Side-chain swaps in a minibinder against a Gordonia pentapeptide repeat protein

The target is a pentapeptide repeat-containing protein from Gordonia, possibly a single domain of it: MESDRRERSRPIRRPKIDRLNLTGLDDLTVDALQAHESIEFGRFQDAELVDRDLSGLTLTDCELSNLTIDSVELGGGRIFDSVLAGINAPRLSAARASIRNVRLRGSRVGAFDLFEGKVRSLVVEDSRLGLVNLRGSDVRDVVFRDCRIDELDLSEAAVARMSFENCTVRALEVHRSTLIDVDLRGADIETVRHLDGLRGAVVDSDQVVQFAAHFAAHLGLVVE

The starting minibinder has 88 residues: SIDSKVEFMYDFLDFLIRLGASLDQKIKILNLAAEHRPAVMKFLRENGLGPVNGHFSDEANREALKFLASEYGGEIDIDLDEILSRRR

Backbone model:
């Protein structure tokens, strides 16, 4: 028996997504949403949130659908075991927010600010996101599926188990990122910045060819 | 509408990416644009730079950036001349 310590290809660990089954929801109006309040088993739908301070709001086992969110502060917010669908927001200001076991579907967000946030078990699907700011965040178990992302910033983030399925990412920023079990193969990525931060990410051979000029420039090669 | 607000953010972000703005610059500029969007839209309309087929031109986005820096740039420590010196 030949021992081969160079490690044959091992499976990348995939995102671990918790089950989510919302039942027993009460239909509530958005007036029930208040800063530092906690709401469980609420359904909020077909409404507008404008010029609201919802910092420190906690939502658990809630459904939010077809909401317009404009000029709303969500800093330090907590969203657990919830579904967000049809969210239309020019900006979501959610620095230091905590997200656990959330589905975000069919949404359009211009700037999604999760600076220094905490994310566990998140699926984002069928959505357009402009700038996703995860700088300094702790991110585990995230799937992007059928998404268009203009810029994904993972600078100084610790990321474990992230994958993409049928996504486009125009710019990926990984300055000083720590990436463990991050699978980029399902994302069409136009540009990656600060290439040292890609250490440990999984790519396919087509992506290596796509990034060849970036690799050459990083190494200081002159290409004519 | 909300759709046009979100579309402006996408167009403006695309413009900032092509200019080579740093992440810090993009975040600060986008935050100002979102906060002061009505003023930006008014400025663009008054100067004939409104959207065409739902999209903003590079000229419109450049003038929006100049407007934001002029009216609200005291909170941005950004060298606007350096950013706008990008060719093409």
């Amino acid at each position: 028996m030949e021992s081969d310590r160079r490690e044959r290809s091992r499976p990348i660990r995939r995102p671990k997504i918790d089950r989510l089954n919302l039942t027993g929801l009460d239909d509530l109006t958005v007036d029930a949403l208040q800063a530092h309040e906690s709401i469980e088993f609420g359904r909020f739908q077909d409404a507008e949130l404008v010029d609201r301070d919802l910092s420190g709001l906690t939502l658990t086992d809630c459904e939010l659908s077809n909401l317009t969110i404009d000029s709303v502060e969500l800093g330090g917010g907590r969203i657990f075991d919830s579904v967000l669908a049809g969210i239309n927001a020019p900006r979501l200001s959610a620095a230091r927010a905590s997200i656990r076991n959330v589905r975000l579907r069919g949404s359009r967000v211009g700037a999604f600010d999760l600076f220094e946030g905490k994310v566990r078990s998140l699926v984002v699907e069928d959505s357009r996101l402009g700038l996703v700011n995860l700088r300094g965040s702790d991110v585990r178990d995230v799937v992007f599926r059928d998404c268009r992302i203009d810029e994904l910033d993972l600078s100084e983030a610790a990321v474990a188990r992230m994958s993409f399925e049928n996504c486009t990412v125009r710019a990926l920023e990984v300055h000083r990122s720590t990436l463990i079990d991050v699978d980029l193969r399902g994302a069409d990525i136009e540009t990656v910045r600060h290439l040292d931060g890609l250490r440990g990410a999984v790519v396919d051979s087509d992506q290596v060819v796509q990034f060849a000029a970036h690799f050459a420039a990083h190494l200081g090669l002159v290409v004519e | 509408s909300i759709d046009s607000k979100v579309e402006f953010m996408y167009d403006f972000l695309d413009f900032l990416i092509r200019l080579g703005a740093s992440l810090d610059q993009k975040i600060k500029i986008l935050n100002l644009a979102a906060e002061h969007r009505p003023a930006v839209m008014k400025f663009l309309r008054e100067n004939g730079l409104g959207p065409v087929n739902g999209h903003f031109s590079d000229e419109a986005n450049r003038e929006a950036l100049k407007f934001l820096a002029s009216e609200y740039g005291g909170e941005i420590d950004i060298d606007l001349d350096e950013i706008l010196s990008r060719r093409r």

The site spans neighboring strands and loops of the target. It combines nonpolar side chains and small residues (Pro90, Gly110, Gly130, Leu131) with charged ones, including Asp70, Arg91, Arg108, Arg135, Glu151 and Arg170. The binder meets this surface with helices 1 and 2.

All structures and effects on binding here are computed, not measured. Each design makes one or more swaps in the template, meaning the best binder so far, beginning with the starting sequence.

Design 1. Problem: What happens when Met9 in helix 1 is swapped to Phe? Solution: Predicted affinity decreases, and the template stays. Met9 lies against the target's Pro90 and Gly110, whereas Phe keeps only Pro90. Contacts also shift along helix 2, where Asp24 loses its salt bridge to target Arg135. A flexible chain probably fits this spot better than a rigid ring.

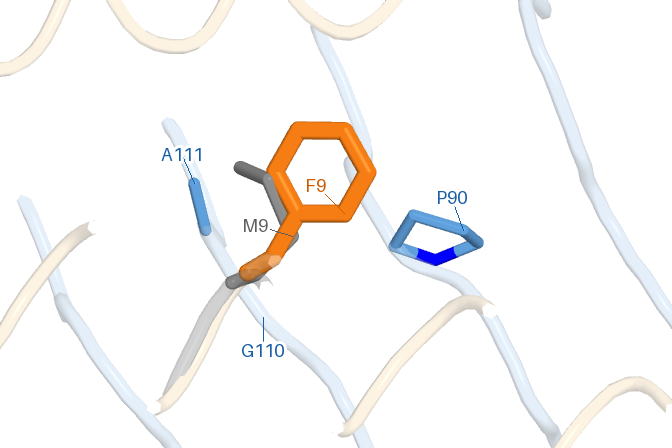
Met9 to Phe near target Pro90, Gly110 and Ala111, with the old side chain gray, the new one orange and target residues blue. Here and below, any dashes link polar atoms that lie close in one sampled model; some don't hold up in repeat predictions, and the text doesn't count them.

Design 2. Problem: How does Asn31 to Tyr, in helix 2, fare? Solution: This design is expected to be a much weaker binder and is set aside. Asn31 rests against target Arg91 and hydrogen bonds to it. The Tyr variant cannot be placed reliably on the target, so its contacts are unknown, and crowding by the larger ring is only a guess.

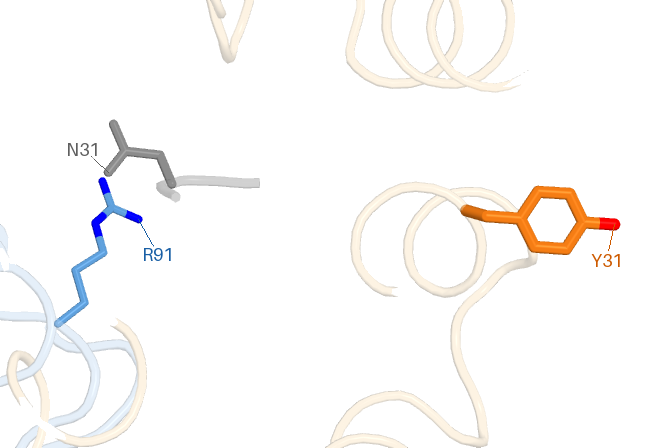
Asn31 to Tyr beside target Arg91, with the variant laid onto the template's pose.

Design 3. Problem: What does Tyr10 to Ile do in helix 1? Solution: It is predicted to destabilize the complex greatly, so Tyr stays. Tyr10 covers the target's Val109, Gly110, Arg128 and Gly130 and hydrogen bonds to the backbone of Val109 and Arg128. Ile touches only Arg128, and the binder's Leu13, Asp24 and Ile27 also lose contacts. Glycines leave the target's backbone exposed, which likely suits a flat ring better than a short, branched chain.

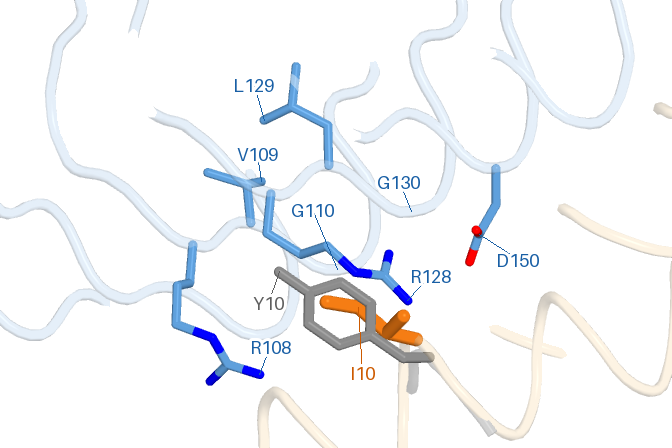
Tyr10 to Ile among target Val109, Gly110, Arg128 and Gly130.

Design 4. Problem: What follows from swapping Ile17 to Arg in helix 1? Solution: Predicted affinity increases greatly, and this design becomes the template. Both side chains lie against target Arg170, but Arg brings a like charge close to it. Elsewhere, binder Arg18 no longer sits near that arginine, binder Arg37 gains contact with target Pro90, and the binder's Leu13 and Ile27 lose some packing. These mixed changes do not explain so large a gain.

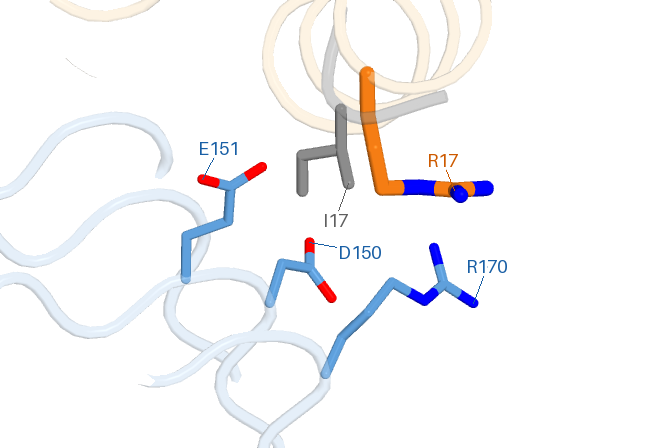
Ile17 to Arg near target Asp150, Glu151 and Arg170.

Design 5. Problem: How do Lys5 to His and Tyr10 to Ile act together in helix 1? Solution: The pair is expected to hurt, and neither swap is kept. Lys5 forms a salt bridge with target Asp70, while His merely grazes target Pro90. Ile10 again gives up the backbone hydrogen bonds and most of the ring's packing. New contacts from the binder's Ile2 and Asp3 apparently do not compensate. Design 3 makes Ile10 a likely cause, but the effect of His5 is not isolated.

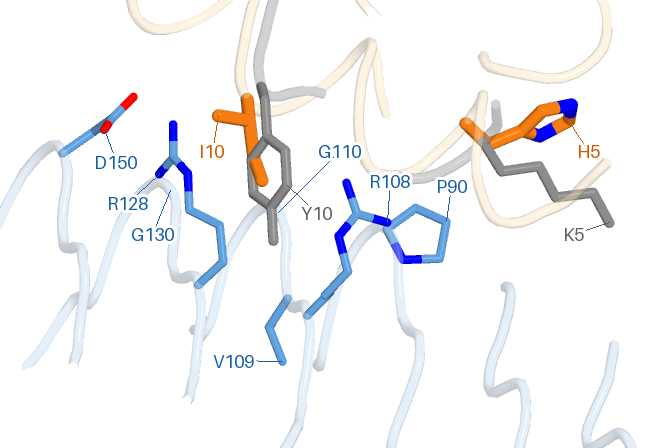
Lys5 to His and Tyr10 to Ile, with target Pro90, Val109, Gly110 and Arg128.

Design 6. Problem: What is the effect of Asp24 to Gly in helix 2? Solution: A weaker binder is expected, so the template is unchanged. Asp24 makes a salt bridge with target Arg135, and Gly has no lasting contact with the target. Losing the charge pair is the simplest explanation, though glycine's flexibility may also loosen the helix.

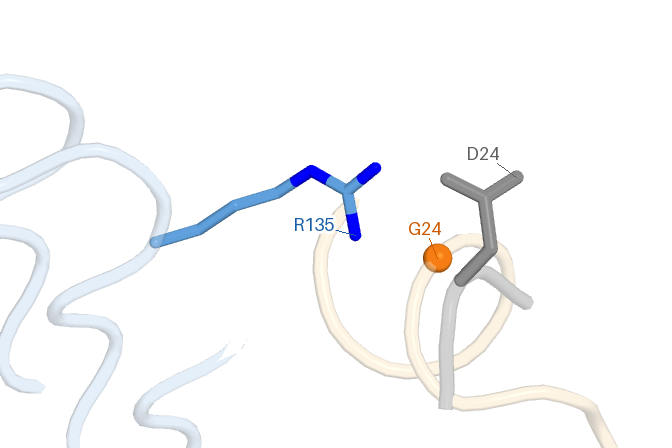
Asp24 to Gly opposite target Arg135.

Design 7. Problem: How does the binder respond to Tyr10 to Phe? Solution: Predicted affinity is about the same, and the template keeps Tyr. Without the hydroxyl, the hydrogen bonds to the backbone of target Val109 and Arg128 disappear. The ring still covers the same patch and also meets target Arg108 and Leu129. Read alongside design 3, this suggests that aromatic packing matters more here than hydrogen bonding.

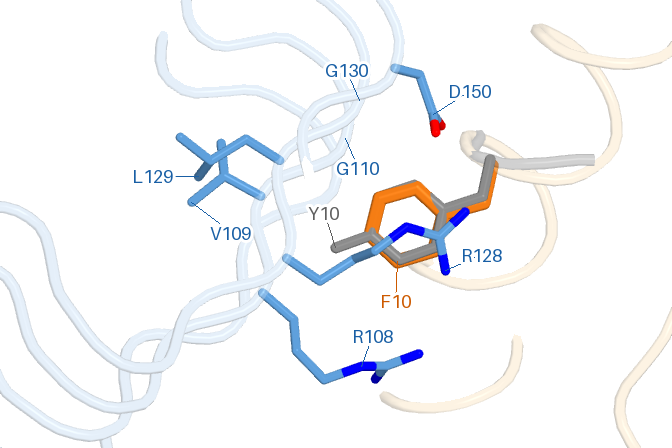
Tyr10 to Phe beside target Arg108 through Gly110 and Arg128 through Gly130.

Design 8. Problem: What if Tyr10 to Phe is combined with Asn31 to Asp? Solution: The combination is predicted to destabilize the complex and is dropped. Phe10 sits as in design 7, where it makes little difference, which points to Asp31. Asp replaces the hydrogen bond to target Arg91 with a salt bridge, but it also lies near target Asp113. Repulsion from that neighbor may outweigh the new attraction.

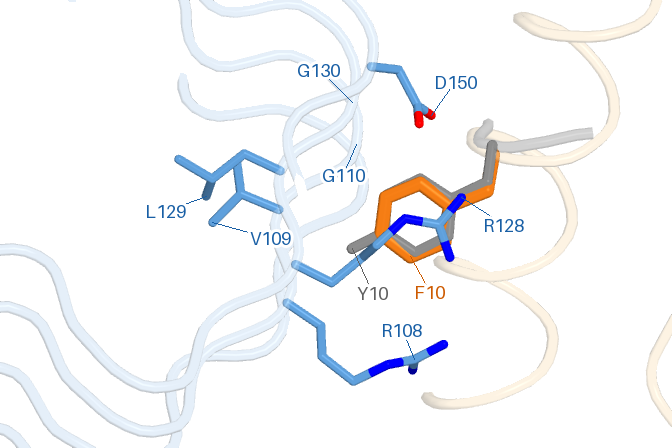
The Tyr10 to Phe swap of this pair, with target Val109, Gly110, Arg128 and Gly130.

Design 9. Problem: What comes of Asp3 to Ser, near the start of helix 1? Solution: Predicted binding is essentially unchanged, and Asp stays. Asp3 only brushes target Asn88, and Ser makes no consistent contact, so there seems to be little at stake in this swap.

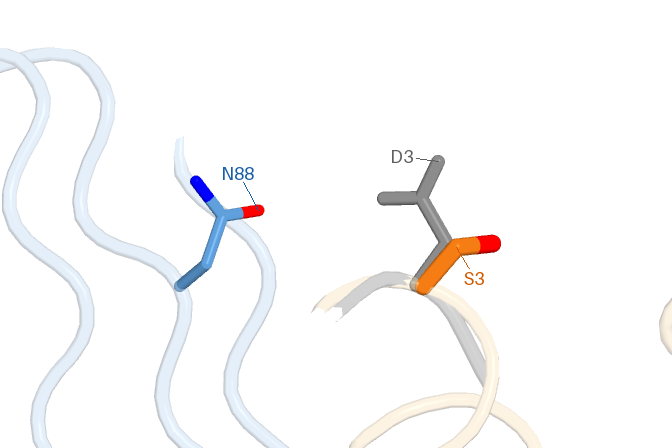
Asp3 to Ser near target Asn88.

Design 10. Problem: How does Leu30 to Pro, in helix 2, affect the complex? Solution: The swap is expected to hurt badly and is not kept. Leu30 makes a hydrophobic contact with target Leu131, while the Pro variant has no dependable modelled position. Proline lacks the backbone NH needed for helical hydrogen bonding, so it plausibly distorts helix 2.

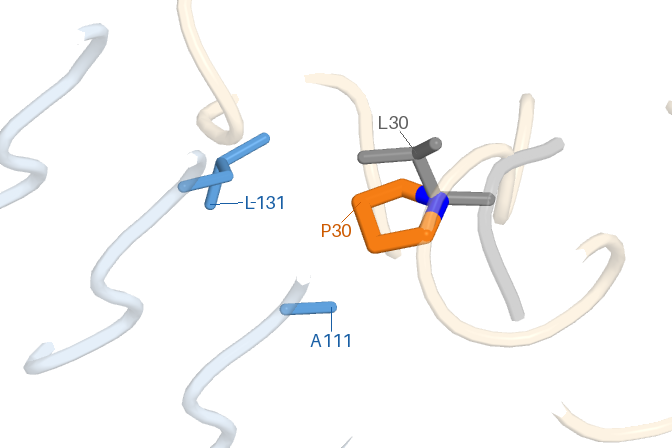
Leu30 to Pro, overlaid on the template's pose, with target Ala111 and Leu131.

Design 11. Problem: What do Leu23 to His and Leu30 to Trp do together in helix 2? Solution: Predicted affinity decreases sharply, and the template stands. His23 keeps Leu's contacts with target Asp153 and Glu173 and adds a hydrogen bond to Asp153. Trp30 extends beyond target Leu131 to Gly110 and Ala111. However, binder Asn31 loses its hold on target Arg91, and binder Lys26 loses packing against target Glu151. The new rings may displace the helix, but neither swap can be blamed individually.

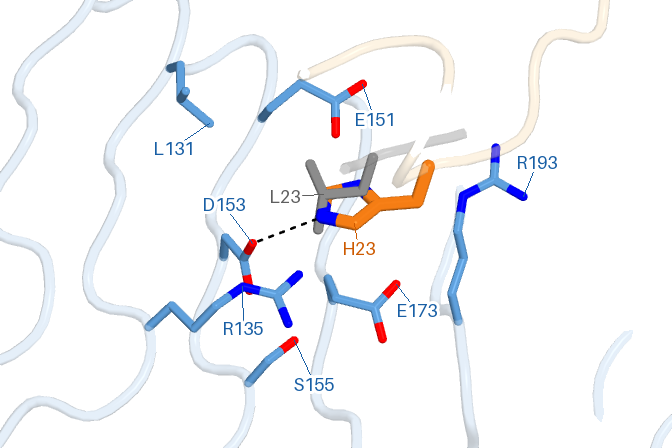
The Leu23 to His swap of this pair, with target Leu131, Glu151, Asp153 and Glu173.

Design 12. Problem: What happens with Leu13 to Lys in helix 1? Solution: The result is expected to be a far weaker binder, so Leu remains. Leu13 nestles against target Gly130 and Leu131. The Lys variant's placement is too uncertain to read contacts from, but burying a charge against this nonpolar patch would probably be costly.

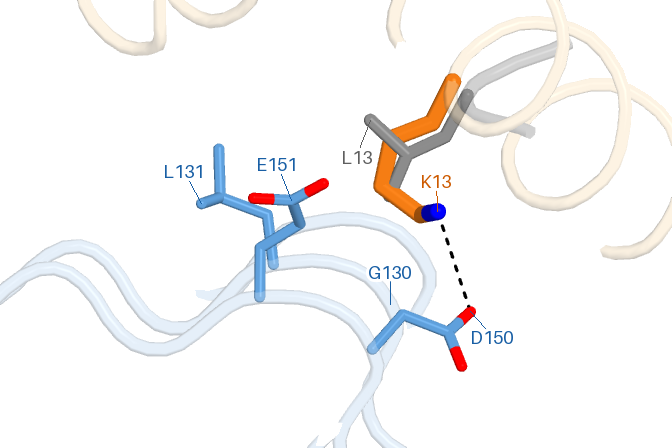
Leu13 to Lys near target Gly130, Leu131, Asp150 and Glu151.

Design 13. Problem: How does Leu23 to Met, in helix 2, compare with the template? Solution: It is predicted to stabilize the complex and is carried forward as the new template. Met retains Leu's contacts with target Asp153 and Glu173 and also reaches target Leu131 and Glu151. Its longer, unbranched chain likely follows the strand surface more closely.

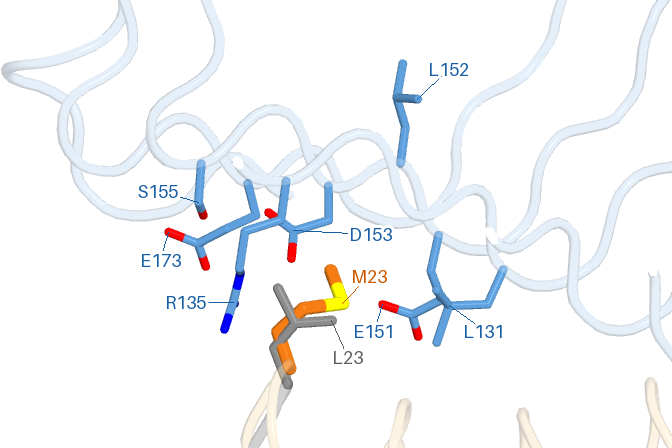
Leu23 to Met among target Leu131, Glu151, Asp153 and Glu173.

Design 14. Problem: What is the effect of Leu30 to Ile? Solution: Predicted affinity holds roughly steady, and Leu is retained. In the current template, Leu30 sits against target Ala111 and Leu131, which Ile only skims. A snug fit at this position appears not to be essential.

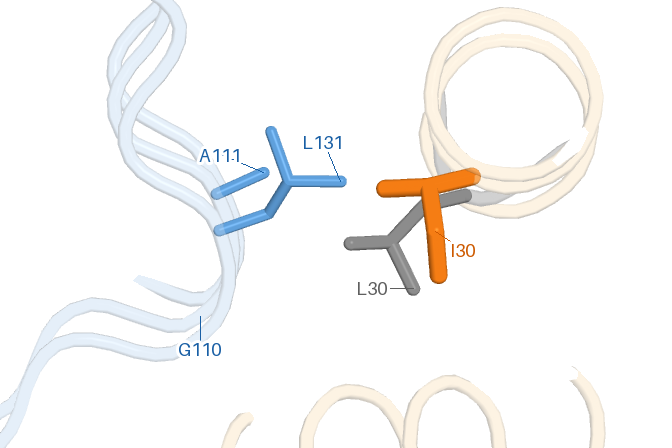
Leu30 to Ile beside target Ala111 and Leu131.

Design 15. Problem: What results from Ser4 to Asp in helix 1 together with Arg37 to Leu in helix 2? Solution: The pair is expected to help, and both swaps enter the template. Neither Ser nor Asp at position 4 makes a persistent target contact. Leu37 keeps Arg's contact with target Pro90 but gives up its salt bridge to target Asp70, which binder Ile2 now touches. Leu may suit the nonpolar proline ring, and Asp near a helix's N-terminus can steady the helix, but the gain cannot be assigned to either swap.

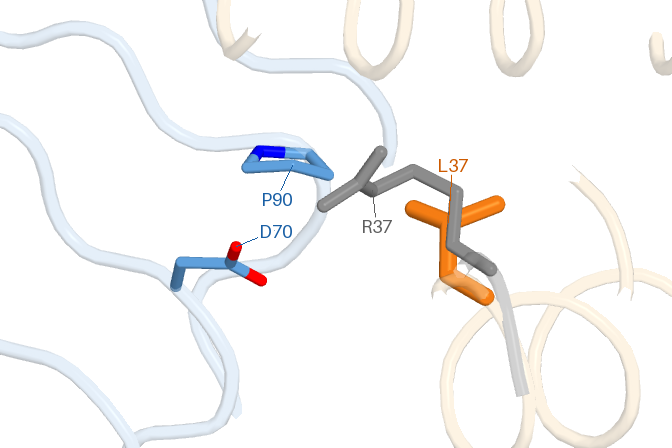
The Arg37 to Leu swap of this pair, with target Asp70 and Pro90.

Design 16. Problem: How do Leu13 to Phe and Arg17 to Lys fare together in helix 1? Solution: They are predicted to destabilize the complex severely, and both are discarded. Leu13 here touches target Gly130, Leu131 and Glu151, and Phe loses Gly130. Lys17 keeps a positive charge near target Arg170 without Arg's packing against it. Binder Lys26 also loses packing with target Glu151. Either an ill-fitting ring or uncompensated repulsion could be responsible, or both.

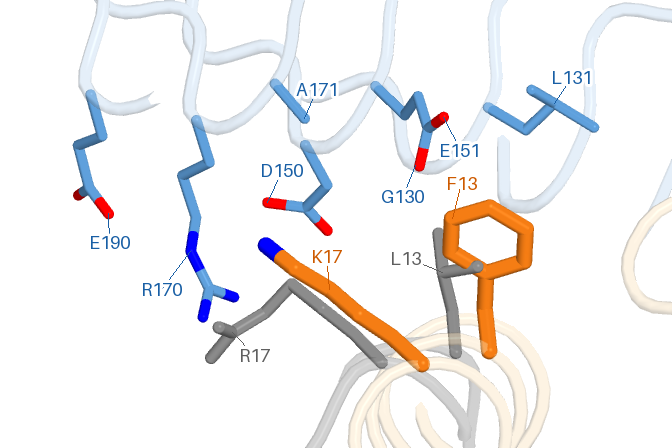
Leu13 to Phe and Arg17 to Lys, with target Gly130, Leu131, Glu151 and Arg170.

Design 17. Problem: What does Leu30 to Met do? Solution: It is expected neither to help nor to hurt appreciably, so the template stays. Met keeps the contact with target Leu131 and loses the one with Ala111. As in design 14, the position seems to tolerate a different nonpolar chain of similar size.

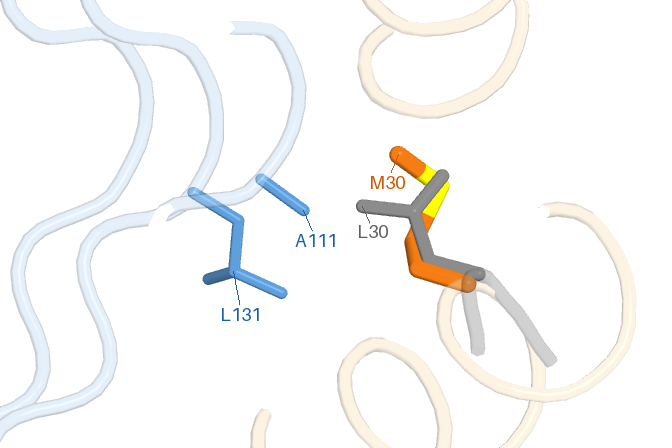
Leu30 to Met beside target Ala111 and Leu131.

The best of the series is design 15, which is expected to be a much stronger binder than the start. It carries Ser4 to Asp, Ile17 to Arg, Leu23 to Met and Arg37 to Leu: SIDDKVEFMYDFLDFLRRLGASMDQKIKILNLAAEHLPAVMKFLRENGLGPVNGHFSDEANREALKFLASEYGGEIDIDLDEILSRRR

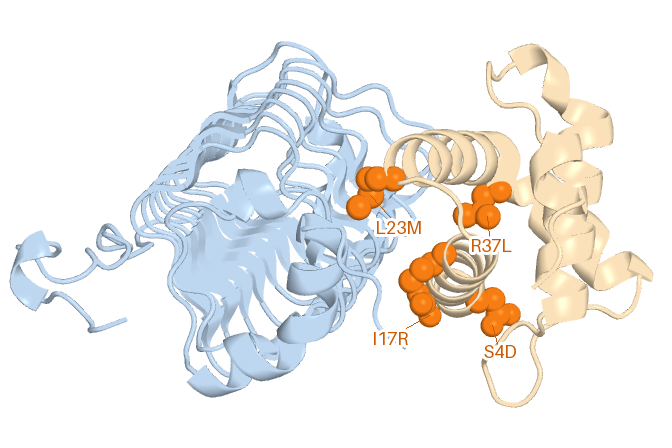
The whole final complex, with the target pale blue, the binder pale orange and side chains that differ from the start as orange spheres.

Along binder helix 1, the predictions favor close coverage of the target's Pro90, Gly110, Gly130 and Leu131. That means flexible Met at position 9, an aromatic Tyr or Phe at 10, and Leu at 13. They strongly prefer Arg to Ile at 17, for unclear reasons. Along helix 2 they favor Met at 23, Asp at 24 to pair with target Arg135, and Leu, Ile or Met at 30. Asn is preferred at 31, although its contact with target Arg91 does not persist in the final model. Binder Asp4 and Leu37 are supported only as a pair. The final model also has salt bridges from binder Lys5, Glu7, Asp14 and Lys26 to target Asp70, Arg108, Arg170 and Glu151, respectively, none tested alone.

In the binder, the predictions argue against Phe at 9, Ile at 10, Lys at 13, Gly at 24, Pro at 30, and Tyr or Asp at 31. They also disfavor His23 with Trp30, and Phe13 with Lys17. Overall, they point to intact helices, nonpolar side chains shaped to fit the surface, and charges judged against all their neighbors on the target.